Mutating a nanobody against a bacterial antibiotic biosynthesis monooxygenase

The target is a bacterial antibiotic biosynthesis monooxygenase, with this sequence: MIHVTATAYIVKGRRQEFIREFNANIPNVLTEKGCIQYIPTVDLVSGIERQIPPEEDTVVIIEQWKTIEDLEKHLVAPHMLEYRERVKDLVRSAELRITTSQLNSENA

The starting nanobody, numbered sequentially along its chain, is: QVQLVESGGGLVQPRGSLRLSCAASGFTFRSYAMSWYRQAPGKEREMVSTIFAVTGSTNYSDSVKGRFTISRDNAKNTVYLHMNSLKPEDTAVYYCNAALFFESPWGQGTQVTVSS

In silico complex, binder last:
Amino acid sequence: MIHVTATAYIVKGRRQEFIREFNANIPNVLTEKGCIQYIPTVDLVSGIERQIPPEEDTVVIIEQWKTIEDLEKHLVAPHMLEYRERVKDLVRSAELRITTSQLNSENA
Amino acid sequence: QVQLVESGGGLVQPRGSLRLSCAASGFTFRSYAMSWYRQAPGKEREMVSTIFAVTGSTNYSDSVKGRFTISRDNAKNTVYLHMNSLKPEDTAVYYCNAALFFESPWGQGTQVTVSS
């Protein structure tokens, strides 16, 4: 079980445009083998003390994939190449955190 | 800056061989799938081959299976395409591509010309 937190730093003023293009690709991604979750999110002003300050030009994508192989095949899927061309001028930079589930307790 | 620089193209006779190289910089090379694409005059860019980072598995278009071999050297941040039994139909500009999460950067391409 693979978890991905992808933070996209968007060109100022173009976040809704990015979200529109992202949402248009979601149906294609949800048909991929091993895709469990694929959700664009934005910072919520929660009032919770330890929250990192909300940012207006950031989108956090929350993903879940069954295996690393499924994630790798996702990255090279034809609809992903098309999606990237549509958003290439909208994204300034990005960060990925890729983690594996520890839910099944092991002595580690 | 992400950079992909292809090299090794040239003029070659039918049934000849050629090795393309793509030197990569500006990202963690070993973490991402690398691909070769080609574009012949008047045609759309088409996938030739992909090598996956974690599994190390490879994929080839039907038109090149058994003739072309993709490989990578993570110590040199380089992906290769070994092309054997070349045909005039293989004449194209060959492009290297990295499948990063929010962008798929391309190299500038290297020309391969197969003629008698």

Every structure here, and every gain or loss in binding, is computed rather than measured.

The first variant makes L100S and F101Y in the binder's CDR3. L100 hydrogen-bonds through the backbone to target R84, while F101 sits against target V4, A6, E63, L75 and L96. Once these mutations are introduced, the predicted interaction strengthens greatly, and the variant becomes the current lead. S100 keeps the backbone bond. Y101 leaves V4 but adds a hydrogen bond to E63 and a backbone bond to R84, while binder F102 loses touch with target A8 and I61. Giving a carboxylate in hydrophobic surroundings a hydroxyl partner plausibly helps, though the serine may also contribute.

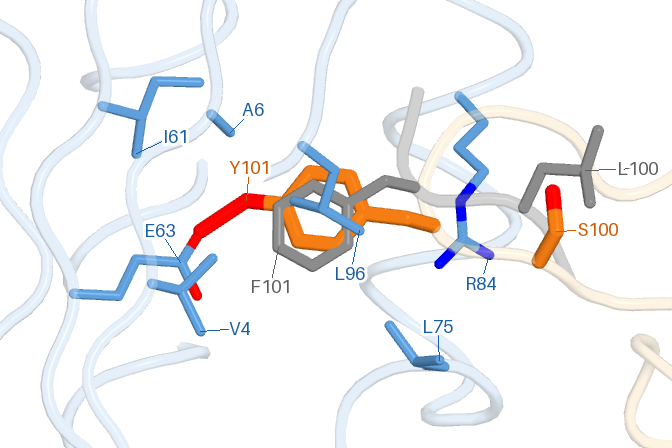
L100S and F101Y near target E63, L75, R84 and L96, with old side chains gray, new ones orange and target residues blue. Here and below, any dashes link polar atoms that lie close in one sampled model; the text follows the consensus of the predictions, so the two can differ.

F102H changes the neighboring CDR3 ring, which rests on target strand residues A94 and L96. Predicted binding goes down sharply. The variant cannot be placed reliably on the target, but I suspect histidine is too polar for this hydrophobic patch.

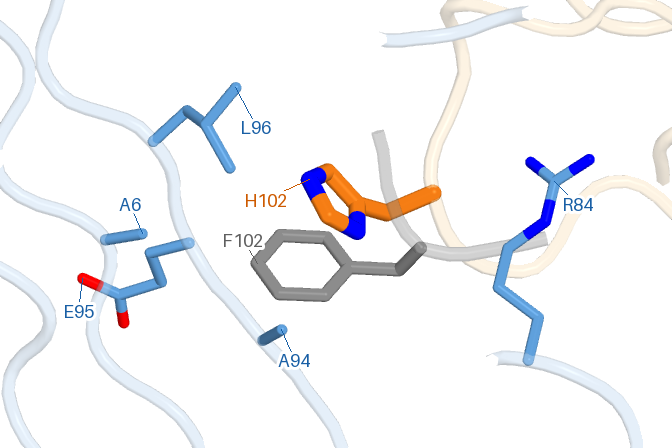
F102H with target A6, R84, A94, E95 and L96.

A99E replaces a small CDR3 side chain that touches V76 on a target helix. With glutamate in place, the binder is expected to bind far worse. No trustworthy pose emerges; pushing a larger, charged group against valine is the likely cost.

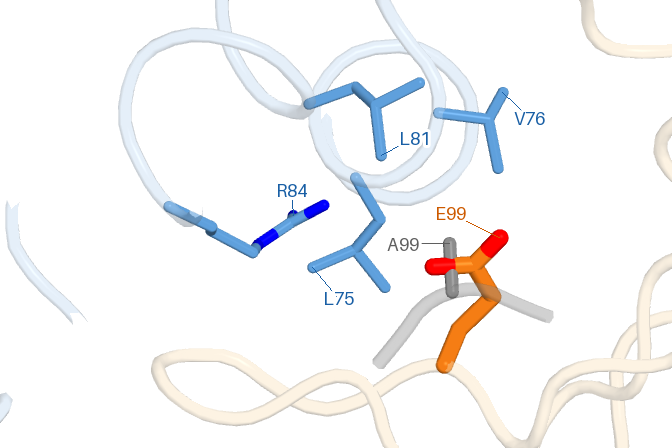
A99E with target L75, V76, L81 and R84.

Y101H and F102R come together, changing the tyrosine bonded to target E63 and R84 and the phenylalanine on A94 and L96. The computed effect on binding is strongly unfavorable, and the binding mode becomes uncertain. Histidine may fall short of E63, and arginine brings charge to a nonpolar surface, so either could be responsible.

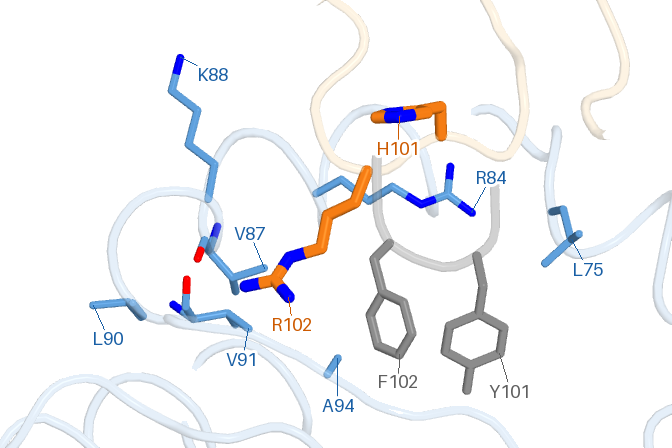
Y101H and F102R, laid onto the earlier design's pose, near target L75, R84, V91 and A94.

F102L swaps the ring on target A94 and L96 for a branched aliphatic side chain. Predicted affinity is improved, and this becomes the current lead. L102 keeps A94 but trades L96 for V91 and S93. Leucine preserves the hydrophobic character that histidine lacks, and its shape seems to suit the stretch where the target's loop runs into the strand.

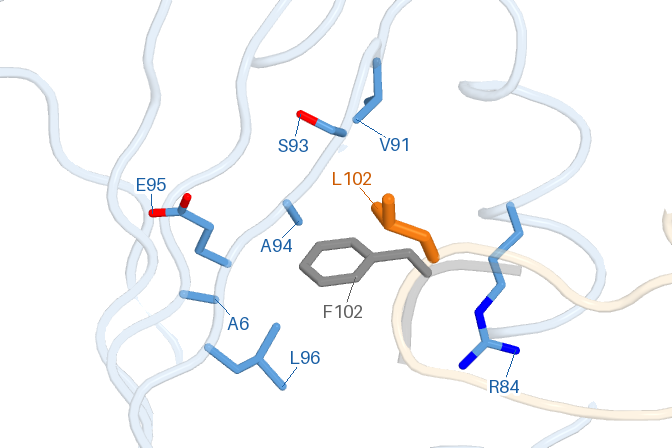
F102L with target V91, S93, A94 and L96.

Y101F and L102F remove the hydroxyl from the tyrosine bonded to target E63 and replace the leucine on V91, S93 and A94. They leave the nanobody a much weaker binder in the prediction. F101 keeps its backbone bond to R84 but loses E63 and A6, settling against V4, L71, L75 and L96, while F102 lies on A6, A94, E95 and L96. Both rings find plenty to touch, which suggests that general packing cannot replace the bond to E63 and the leucine's fit.

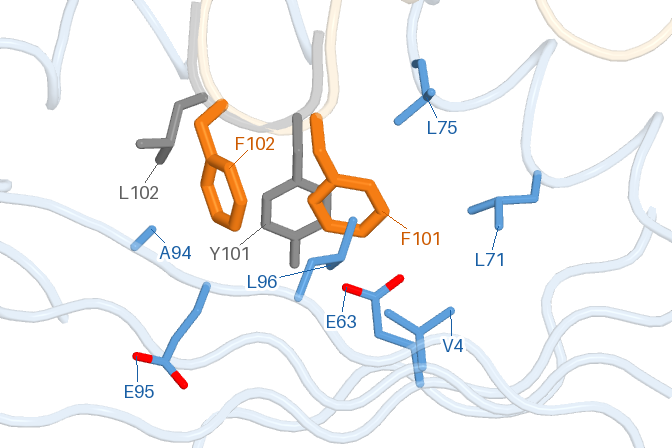
Y101F and L102F with target V4, E63, L71, L75, A94 and L96.

T55W in CDR2 is paired with Y101D. T55 touches target E69 and hydrogen-bonds to E72, while Y101 contacts A6, E63 and L96. Once both are introduced, the modelled interaction weakens greatly, with no dependable pose. Aspartate is the more obvious suspect, since it removes the ring and would put negative charge near E63, but the tryptophan is not tested alone.

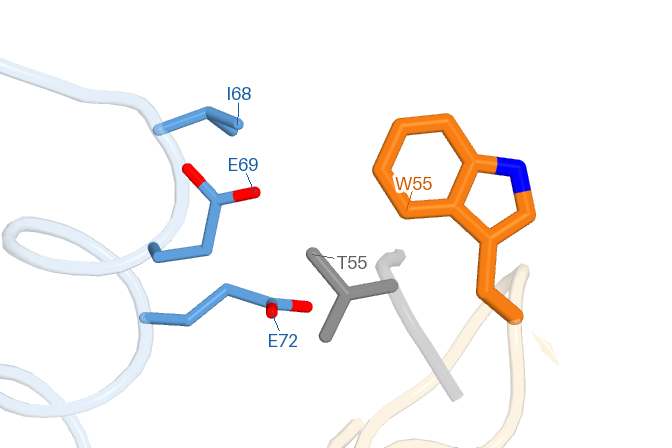
T55W, laid onto the earlier design's pose, with target I68, E69 and E72.

F52Y and S104A alter the CDR2 ring lying across target E72, K73 and V76, and the CDR3 serine that hydrogen-bonds to R84. Binding is predicted to drop steeply, and the complex is too uncertain to read. Alanine cannot make the serine's side-chain bond, and the added hydroxyl at 52 may be hard to accommodate against the helix.

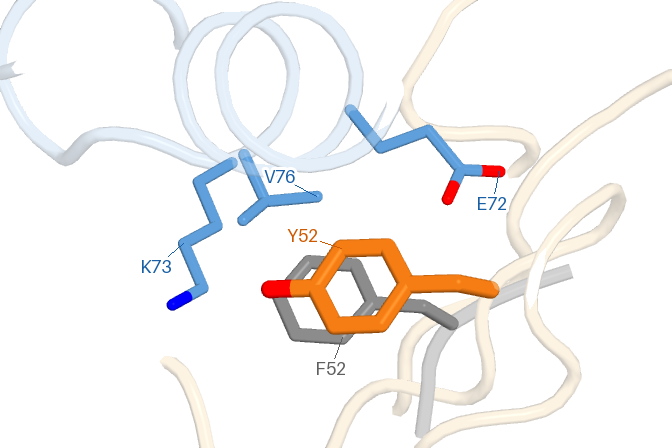
F52Y with target E72, K73 and V76.

L102A and S104R change the leucine on target V91, S93 and A94 along with that same serine beside R84. With these in place, the binder is expected to hold the target far less well. There is no reliable pose, but alanine would give up hydrophobic surface and the new arginine could repel R84.

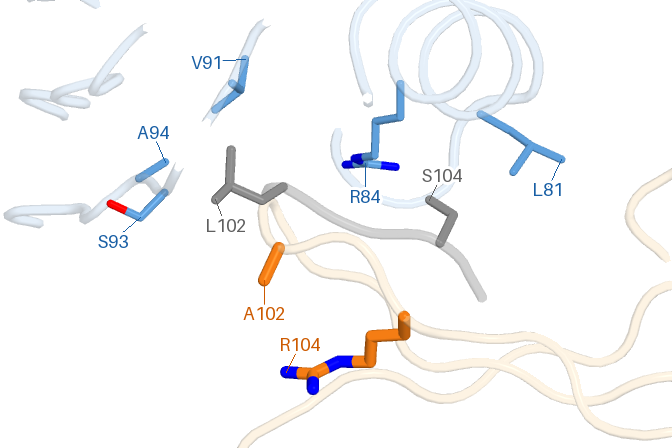
L102A and S104R with target L81, R84, V91, S93 and A94.

A99V and S100K enlarge adjacent CDR3 residues. In the current lead, A99 only grazes target L75, V76 and R84, and S100 makes its backbone bond to R84. The predicted effect is strongly unfavorable. V99 does pack against L75 and V76, and K100 keeps the bond, but binder F52 loses K73 and V76, and binder V54 loses its backbone bond to E72. Meanwhile, binder M47 meets V76, and binder E103 reaches R84 at the price of approaching the like-charged target E85. It looks as though the extra bulk shifts the nanobody and loosens CDR2.

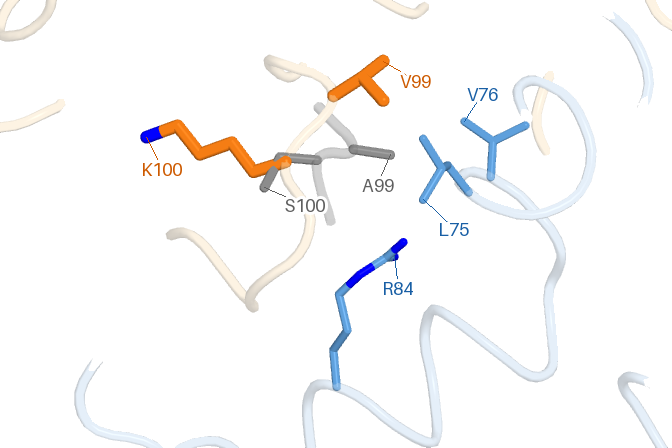
A99V and S100K with target L75, V76 and R84.

A33I in CDR1 comes with T55Y in CDR2. A33 scarcely reaches target V76, while T55 touches E69 and bonds to E72 through both side chain and backbone. Computed affinity is improved, making this the current lead. I33 packs against E72, L75 and V76. Y55 gives up the bonds to E72 and lies on I68 and E69, and binder V54 also gains contact with I68. Fuller coverage of this helix probably outweighs the lost hydrogen bonds, although I cannot divide the credit between the mutations.

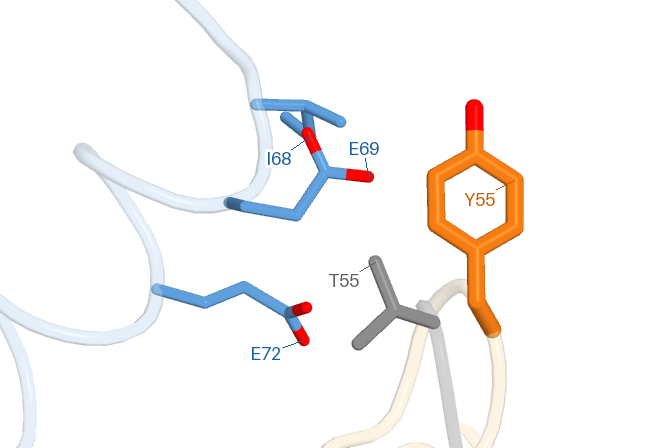
T55Y with target I68, E69 and E72.

Y55L and L102A shrink the residue on target I68 and E69 and the one on V91, S93 and A94. They leave a weaker predicted binder. L55 retains E69 and recovers a backbone bond to E72 but loses I68, while A102 only brushes R84 and A94. Reduced packing at both sites is the likely cause. The milder outcome also hints that S104R contributed when it accompanied L102A.

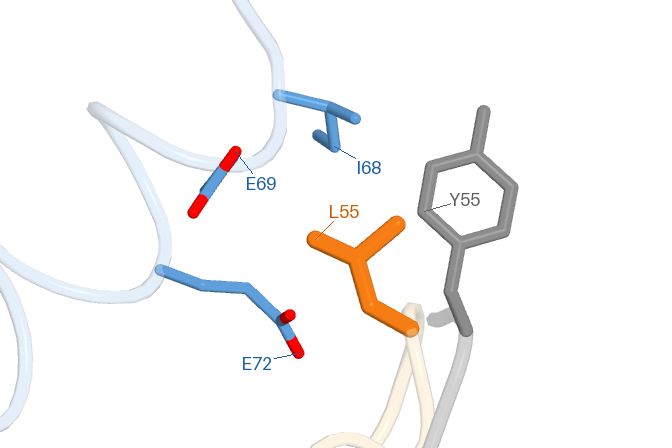
Y55L with target I68, E69 and E72.

S100Y puts a ring on a CDR3 residue whose only contact is the backbone bond to target R84. Once it is introduced, the predicted interaction weakens greatly. Y100 keeps that bond and gains nothing, so the contacts do not explain the loss. Perhaps a small residue suits the loop's conformation, which would also fit the results with leucine and lysine here.

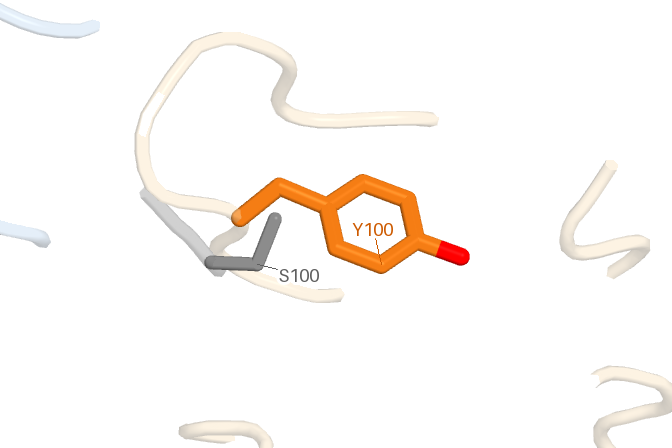
S100Y, with no target residue close enough to be drawn.

Y55S and Y101F change the tyrosine on target I68 and E69 and the tyrosine bonded to E63. Modelled binding goes down sharply. S55 makes only glancing contact with E72. F101 packs on A6, A94 and L96 and keeps the backbone bond to R84, but again loses E63. That repeated loss points toward the hydroxyl at 101, although the reduced helix coverage could matter too.

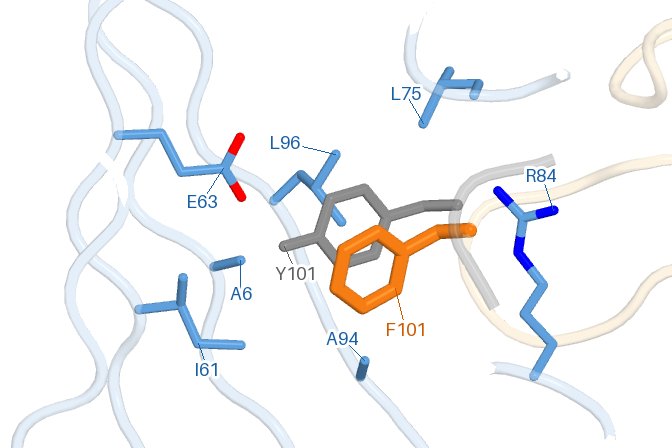
Y101F with target A6, E63, R84, A94 and L96.

F52W and Y101M replace the ring on target E72, K73 and V76 and the tyrosine contacting A6, E63 and L96. With both in place, the nanobody is expected to bind far worse, and no convincing pose is found. Tryptophan may crowd the helix, and methionine offers neither a ring nor a hydrogen-bond donor for E63.

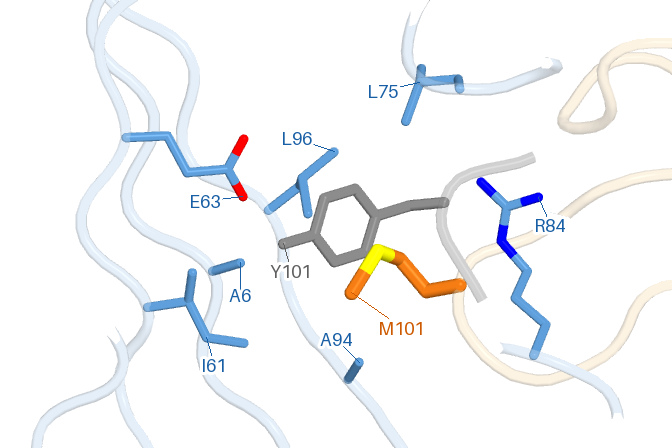
Y101M with target A6, E63, R84, A94 and L96.

L102F and S104M change the leucine on target V91, S93 and A94 and the serine bonded to R84. The predicted effect is unfavorable. F102 moves back onto A6, A94, E95 and L96, and M104 packs against L81 and R84 without the hydrogen bond. Binder Y37 also gains L81, and binder Y101 gains L75. These additions apparently fail to compensate, and since leucine has already outperformed phenylalanine at 102, the methionine's own effect is unclear.

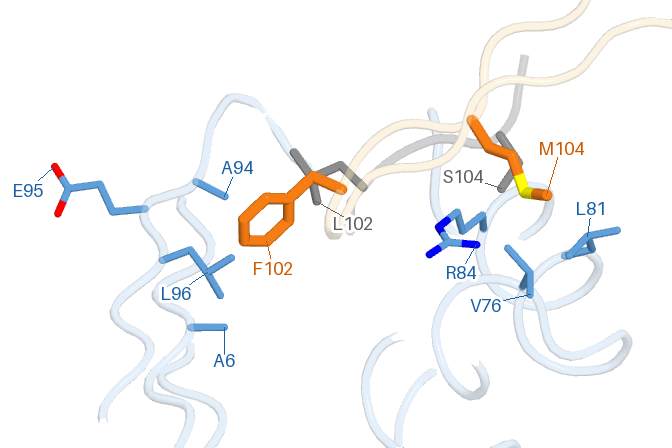
L102F and S104M with target A6, L81, R84, A94 and L96.

The best design overall carries A33I, T55Y, L100S, F101Y and F102L. It has a confidently modelled interface and is predicted to bind far better than the starting nanobody.

Its sequence is: QVQLVESGGGLVQPRGSLRLSCAASGFTFRSYIMSWYRQAPGKEREMVSTIFAVYGSTNYSDSVKGRFTISRDNAKNTVYLHMNSLKPEDTAVYYCNAASYLESPWGQGTQVTVSS

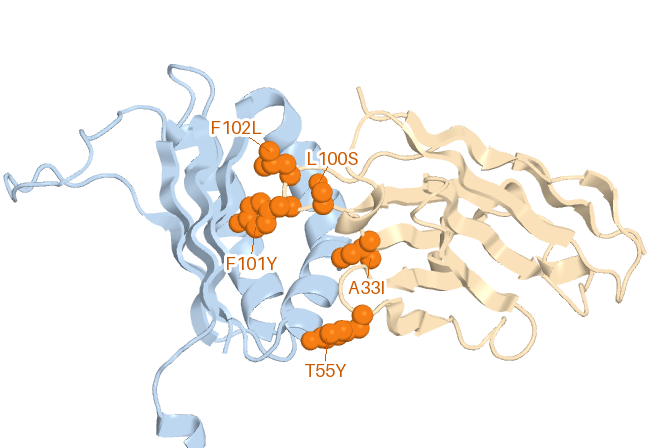
The final complex, with the target pale blue, the binder pale orange and side chains that differ from the start as orange spheres.

On the target's strands, the predictions favor a tyrosine at binder position 101, packing on A6 and L96 while hydrogen-bonding to E63. Every variant that replaces it fares much worse, though each carries a second mutation. Beside it, binder 102 does best as leucine against target V91, S93 and A94. Target R84 is held by backbone bonds from binder 100 and 101 and a hydrogen bond from S104, and serine is the favored residue at both 100 and 104.

Along the target helix from I68 to V76, the predictions favor broad hydrophobic and aromatic coverage from binder I33, F52, V54 and Y55, with A53 and V54 making backbone bonds to target E72. The support for I33 and Y55 comes from introducing them together.

The predictions argue against bulk or charge at binder 99 and 100 and against polar residues at 102. With less certainty, they also disfavor enlarging F52, shrinking Y55 or L102, and placing like charges beside target E63 or R84. Extra contacts are no guarantee of stronger predicted binding when they come at the expense of existing hydrogen bonds or packing.